Q: The target is the F-box protein PP2-B10-like from Ananas comosus.

Target sequence: MLYVENSFLSVKIHVRKVDENKIAEYLVAVRTHAPKSRGKSIRTDGRGTGSSVVKIRPRDLTISQSETSQCWAWIRDPPSSDEEVAEMMDLCRLEIEGKSDCKDLTTGKTYAAYLIFKIAEESCGLTSPYPDARVALGDHEAKACAVCLDPSKGKKKHEDDVRLPRKRNDGWMEIELGEFTVNRGEEGEKVRMSLSETKVMNWKKGLIVGGIEIRPKKKAA

Starting nanobody binder, numbered sequentially: QVKLQESGGGLVQPGGSLRLSCASSVPITTFRNMGWYRQAPGKQRELVAGINKRGFTAYADSVKGRFTISRDDAKNTVFLQMNSLTTEDTAVYYCNAQATVNGKSVQYWGQGTQVTVSS

Structure prediction before any mutation:
Amino acid sequence: MLYVENSFLSVKIHVRKVDENKIAEYLVAVRTHAPKSRGKSIRTDGRGTGSSVVKIRPRDLTISQSETSQCWAWIRDPPSSDEEVAEMMDLCRLEIEGKSDCKDLTTGKTYAAYLIFKIAEESCGLTSPYPDARVALGDHEAKACAVCLDPSKGKKKHEDDVRLPRKRNDGWMEIELGEFTVNRGEEGEKVRMSLSETKVMNWKKGLIVGGIEIRPKKKAA
Amino acid sequence: QVKLQESGGGLVQPGGSLRLSCASSVPITTFRNMGWYRQAPGKQRELVAGINKRGFTAYADSVKGRFTISRDDAKNTVFLQMNSLTTEDTAVYYCNAQATVNGKSVQYWGQGTQVTVSS
């Protein structure tokens, strides 16, 4: 109790200085996906240290129905963060969009956009059907790509064209939404990035949205 | 142990109405959500309408404004009022409920009721 209480107290209670929902804090966040290092590397501005050029916070995304508490809960993860993230409560329509200008991007370079996320312990509906991911810049839109947000529950072989997530060093997951190149003359355009599942509209629960990051990617020949 | 029984399907003319009912053998307040799905021959099963424990409703785009889902907790029943029916609404309609049991998501399905819209 003393060691466990001190661990949870220092990490969880300081974040939960709101003095509400203390019980939920104690029980839940440690069980999700969880090495101890989770959530420590996420940046909240549009500019990372060396690897990420743009970071878009969850509050700066357009998340369908994100202001409806029956659909999304705004929480802090890690609890000490001054940034809120969005947890999908139990809903059918998945639509997430992000936009970024190109001012911190280099003309002629290829970049990729990544959704940063976690899967809550009590999740469902995130293995299939596969959401579509898209990236567009100006009038150029890449082909949509199917993604699997939670491959661990299926345990089935996924199709070759389905992107899978990978684990980050900070305990979050990430999945590539798409690539784009800033061509000459497009420096004034906005990159548009999306993830959606609105065709089957199965019940979904437990997606925790941590934001979108844009990073350089080596251009294929 | 959990059983969902649909009723109210049948044959109806275009422009007509039907009301589907789904009676549960257990209190529907124990489910996280309930809803109606449909499947036409050769098509994927798709959501028609859903309602969660907190009263949020979801509708397929093709039925918005024509169909209304509701629940009656005292009767352990979920309803689907279907108005302005078209031949595209012809399908088997399934009641569905989701619950959390021992930390895991569990779904329950009814046997389905046929809705046929034709002249």

A: All structures and binding outcomes discussed here are computed, not measured.

Q: In the binder's CDR2, N52 rests against target W203. What's the binding outcome of N52D?

A: A predicted improvement, making this the current lead. D52 only grazes W203, and binder Q98 loses that contact, but binder R54 gains a hydrogen bond to the target's Q70 backbone, which may outweigh those losses.

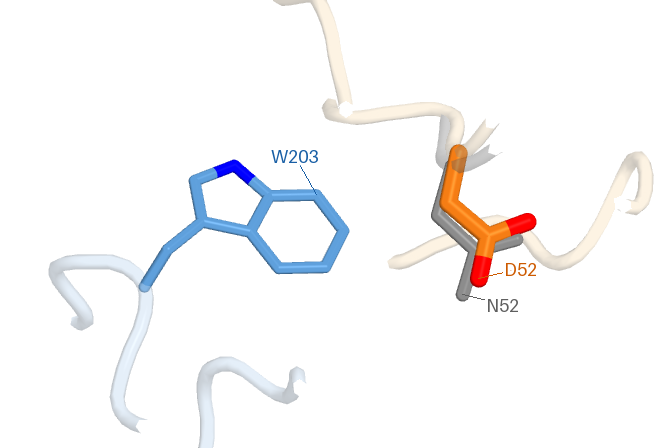
N52D near target W203, with the old side chain gray, the new one orange and target residues blue. These views use one predicted model apiece and draw its polar contacts as dashes; the text follows the consensus of the predictions, so the two can differ.

Q: In CDR1, N33 hydrogen-bonds to target D90 and contacts W203. Does N33F weaken or strengthen the binder's grip?

A: It greatly weakens the predicted grip. No reliable pose emerges; phenylalanine cannot make that hydrogen bond and may be too bulky.

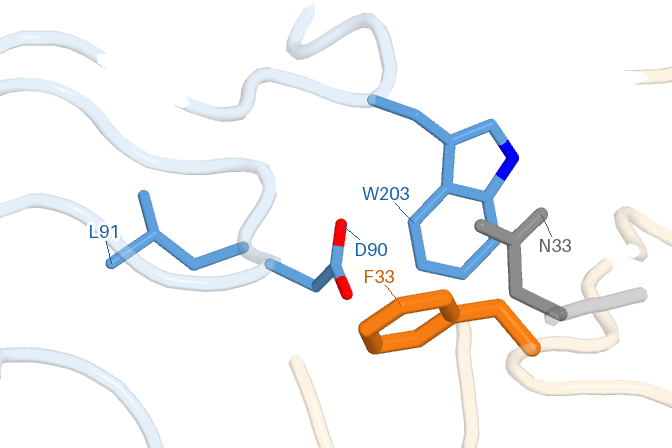
N33F beside target D90, L91 and W203.

Q: G103, in CDR3, brushes target E122. Is G103K positive, negative or null for affinity?

A: Null, by prediction, so glycine stays. Binder Q98 regains target W203, but the lysine finds no lasting partner.

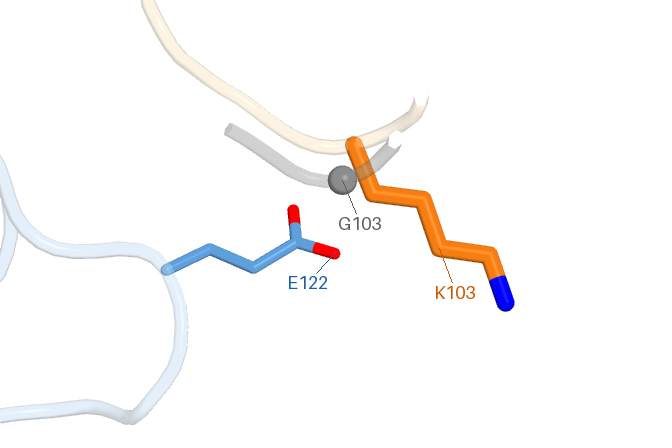
G103K with target E122.

Q: In CDR2, G50 grazes target W203, F56 lies against Q70 and C71, and A58 meets C92. What comes of combining G50P, F56N and A58L?

A: A large reduction in predicted binding, with no dependable pose. Proline could distort the backbone, asparagine sacrifice aromatic packing, or leucine crowd the site; their effects cannot be separated.

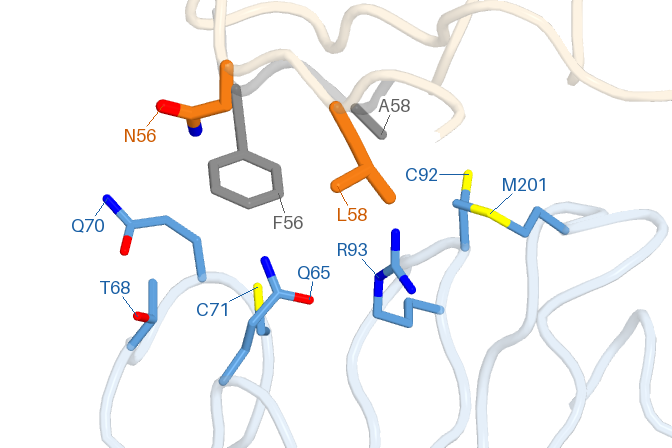
F56N and A58L with target Q70, C71 and C92.

Q: Does F56Y, adding a hydroxyl to the ring against target Q70 and C71, weaken or strengthen the grip?

A: Neither; the modelled grip is essentially unchanged, and the current lead stands. Y56 contacts target C71, L91 and W203 and hydrogen-bonds to the C92 backbone, but leaves Q70, perhaps an even trade.

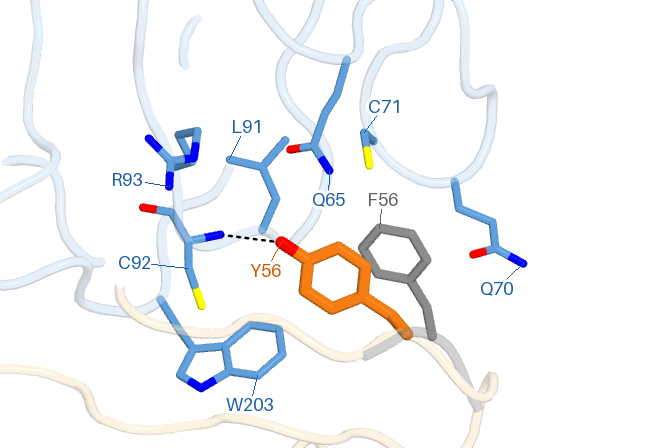
F56Y among target Q70, C71, L91, C92 and W203.

Q: Binder I51 skims target W203, F56 contacts Q70 and C71, and CDR3's S105 brushes C124. How do I51R, F56Y and S105N together rate for affinity?

A: Positive, by prediction, and all three enter the current lead. R51 still skims W203, Y56 meets target C71, L91 and W203, and N105 has no stable contact. Binder R54 gains a hydrogen bond to the target's D90 backbone, which may help, though no single substitution can take the credit.

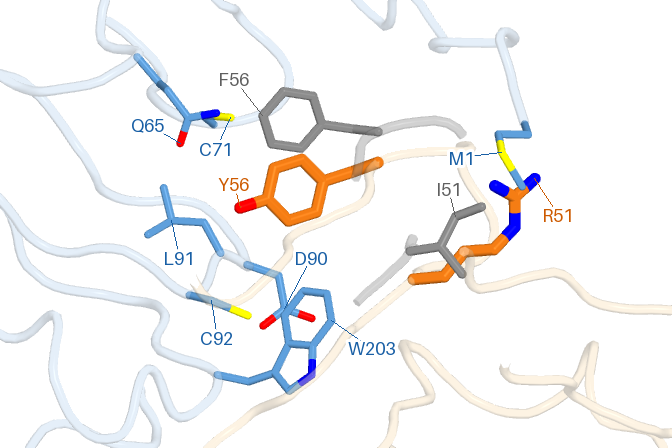
F56Y and I51R with target C71, D90, L91 and W203.

Q: Binder G103 now has no persistent target contact. What's the outcome of G103K here?

A: No meaningful predicted shift, so it is not kept. Lysine is equally unengaged, presumably leaving its charge unused.

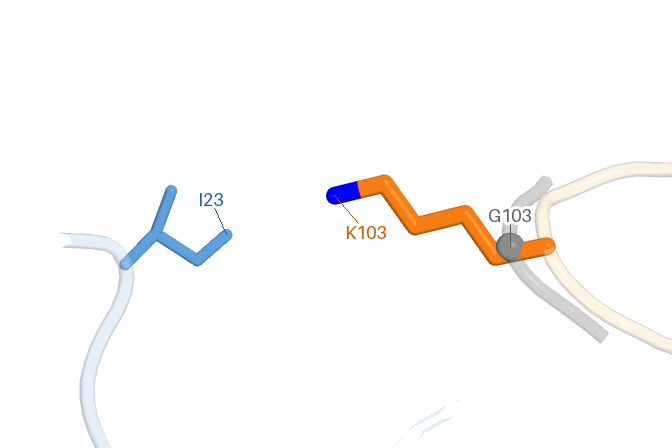
G103K with target I23.

Q: G55, in CDR2, also lacks a steady partner. Does G55L loosen or tighten the grip?

A: Neither appreciably, as modelled, so glycine stays. Leucine brushes target Q70, while binder R54 loses its hydrogen bonds to the Q70 and D90 backbones, suggesting those bonds are dispensable here.

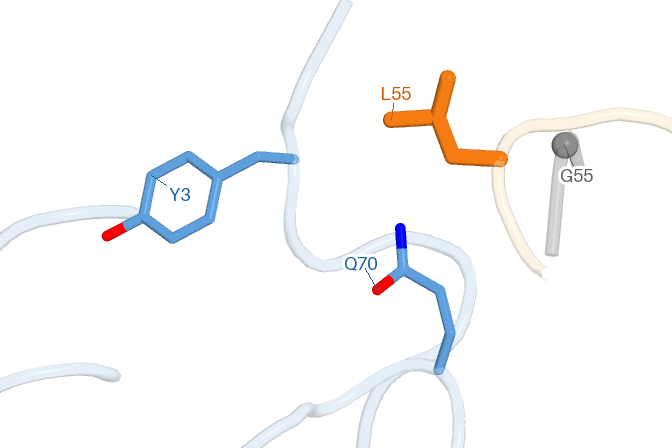
G55L with target Y3 and Q70.

Q: In CDR1, R32 forms a salt bridge with target D90, near the like-charged K205. Binder R54 leans on target Q70 and makes those backbone bonds, while binder N105 is unengaged. Rate R32G, R54T and N105Y together.

A: Strongly negative for predicted affinity, without a trustworthy pose. Removing both arginines around the acidic D90 is a plausible cause, though tyrosine may contribute.

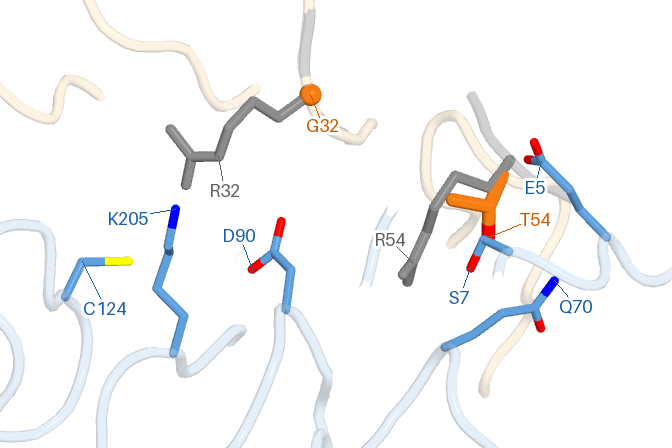
R54T and R32G with target Q70, D90 and K205.

Q: What's the outcome of R54L alone, replacing the arginine that reaches target Q70 and D90?

A: A large predicted reduction, again with no reliable pose. Since G55L shed R54's backbone bonds harmlessly, arginine's charge or reach may matter more than those particular bonds.

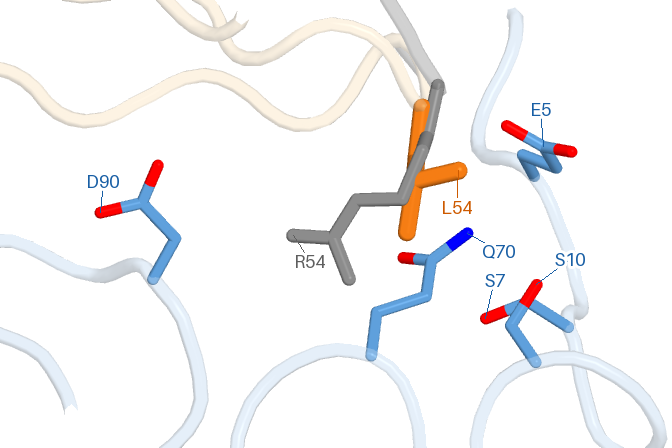
R54L with target E5, Q70 and D90.

Q: Binder R51 and D52 graze target W203, D52 also brushes D90, and A58 sits against C92. Do R51Y, D52Y and A58G together weaken or strengthen the grip?

A: They weaken it sharply in the prediction, leaving no convincing pose. Two added rings could crowd CDR2, while glycine removes a small packing surface.

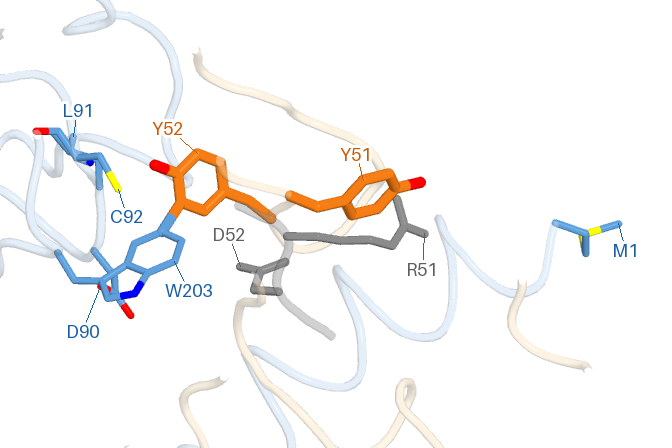
D52Y and R51Y with target D90, C92 and W203.

Q: How does D52Y rate by itself, replacing that light touch on target D90 and W203?

A: Strongly negative for computed affinity. Y52 presses against D90 and binder Y37 bonds to the target's M201 backbone, but binder R54 loses its hold on Q70 and D90. The bulky ring probably displaces it.

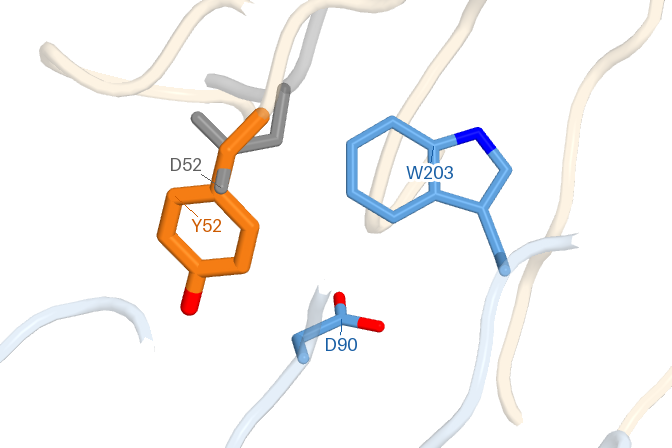
D52Y beside target D90 and W203.

Q: In CDR3, Q98 lies against target W203. What's the binding outcome of Q98R?

A: A predicted reduction, so the current lead stands. R98 keeps W203 and adds a salt bridge to target D90, so the contacts don't explain the loss. It may compete with binder R32 for that carboxylate.

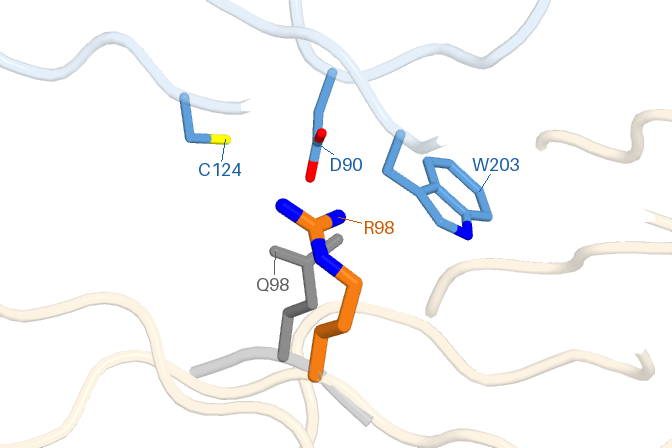
Q98R with target D90, C124 and W203.

Q: Binder D52 only skims target D90 and W203. Does D52N, restoring the original residue, weaken or strengthen the grip?

A: It greatly strengthens the predicted grip, and this variant becomes the current lead. The pose shifts: N52 packs against D90 and W203 and hydrogen-bonds to the target's Q70 and D90 backbones. Binder Y56 gains target Q65, Q70 and a bond to the R93 backbone. Meanwhile, framework Q44 and L47 release target V200, and binder R54 loses its Q70 bond.

Asparagine can donate hydrogen bonds to backbone carbonyls, which charged aspartate cannot. Because aspartate was favored earlier, this advantage probably depends on the substitutions acquired since.

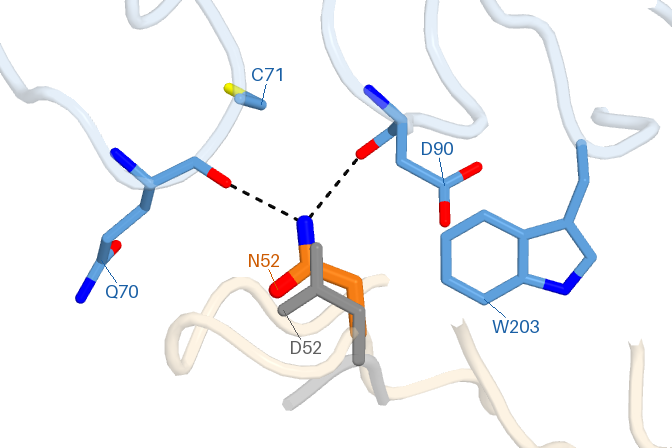
D52N among target Q70, C71, D90 and W203.

Q: In this pose, binder G103 grazes target E122. Is G103K positive, negative or null?

A: Null, by prediction, and it is left out. Lysine rests against E122 without forming a salt bridge, apparently adding little.

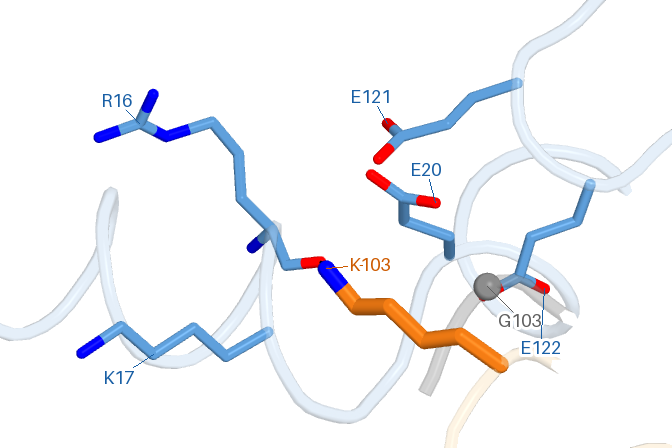
G103K with target E20, E121 and E122.

Q: Binder Y56 contacts target Q65, Q70, C71, L91 and W203, and bonds to the C92 and R93 backbones. What's the outcome of Y56F?

A: A large predicted reduction, so tyrosine stays. Phenylalanine keeps only Q65 and C71. Binder N52 loses its Q70 bond, while R54 bonds to Q70 and the framework regains target V200. The hydroxyl seems to anchor the shifted pose, although it made little difference in an earlier lead carrying D52.

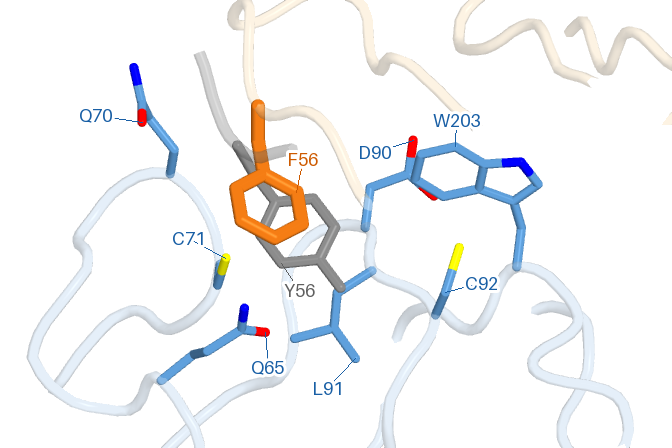
Y56F among target Q65, Q70, C71, C92 and W203.

Q: Binder F31 has no stable contact, N33 hydrogen-bonds to target D90 and W203, and Y59's backbone bonds to target R93. Do F31H, N33H and Y59S weaken or strengthen the grip?

A: Neither; the expected grip is about the same, and none is kept. H31 stays unengaged, H33 contacts both partners and keeps the W203 bond, and S59 preserves the backbone bond. Binder R32 gains packing against D90, while Q98 loses W203. Largely conserved contacts may explain the tolerance.

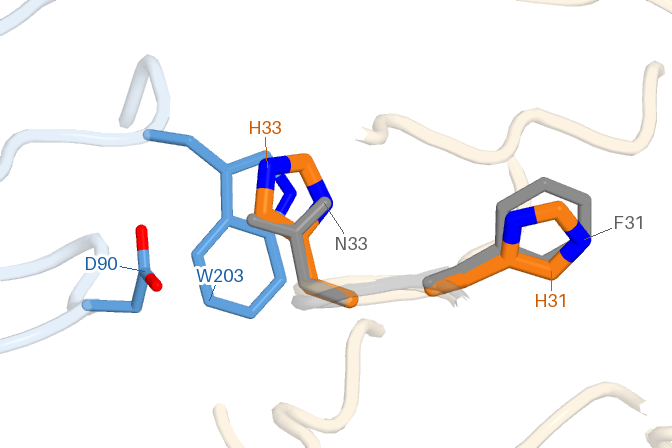
N33H and F31H with target D90 and W203.

Q: Which design is best overall?

A: The lead produced by D52N, which differs from the start by I51R, F56Y and S105N. It is predicted to bind far better, with a confidently modelled interface.

Final sequence: QVKLQESGGGLVQPGGSLRLSCASSVPITTFRNMGWYRQAPGKQRELVAGRNKRGYTAYADSVKGRFTISRDDAKNTVFLQMNSLTTEDTAVYYCNAQATVNGKNVQYWGQGTQVTVSS

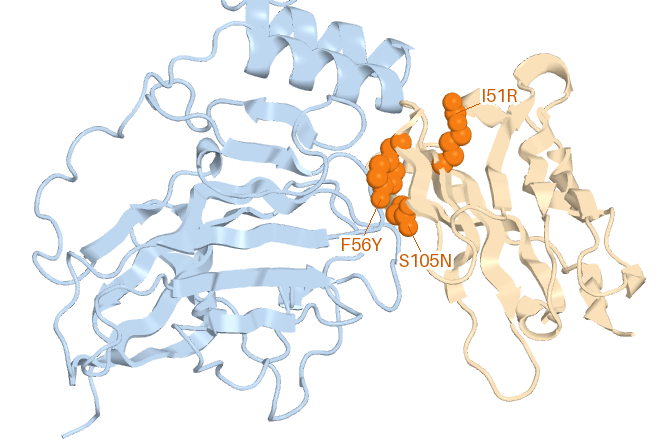
The final complex, with the target pale blue, the binder pale orange and the I51R, F56Y and S105N side chains as orange spheres.

Q: What does this target want from a binder?

A: The predictions favor hydrogen bonds to the target's loop backbone at Q70, D90, C92 and R93, with packing around W203. In the binder carrying R51 and N105, whose individual contributions are unknown, that means a compact donor at 52 and a ring with a hydroxyl at 56.

They also favor keeping binder R54, which ends up salt-bridged to target E25, and a polar side chain at 33. Binder R32 and D61 pair with target D90 and R93, while binder L47, A58 and Q98 supply packing.

The predictions argue against tyrosine at 52, phenylalanine at 33, leucine at 54, arginine at 98 and, in the final pose, aspartate at 52 or losing Y56's hydroxyl. Lysine at 103 brings no predicted benefit.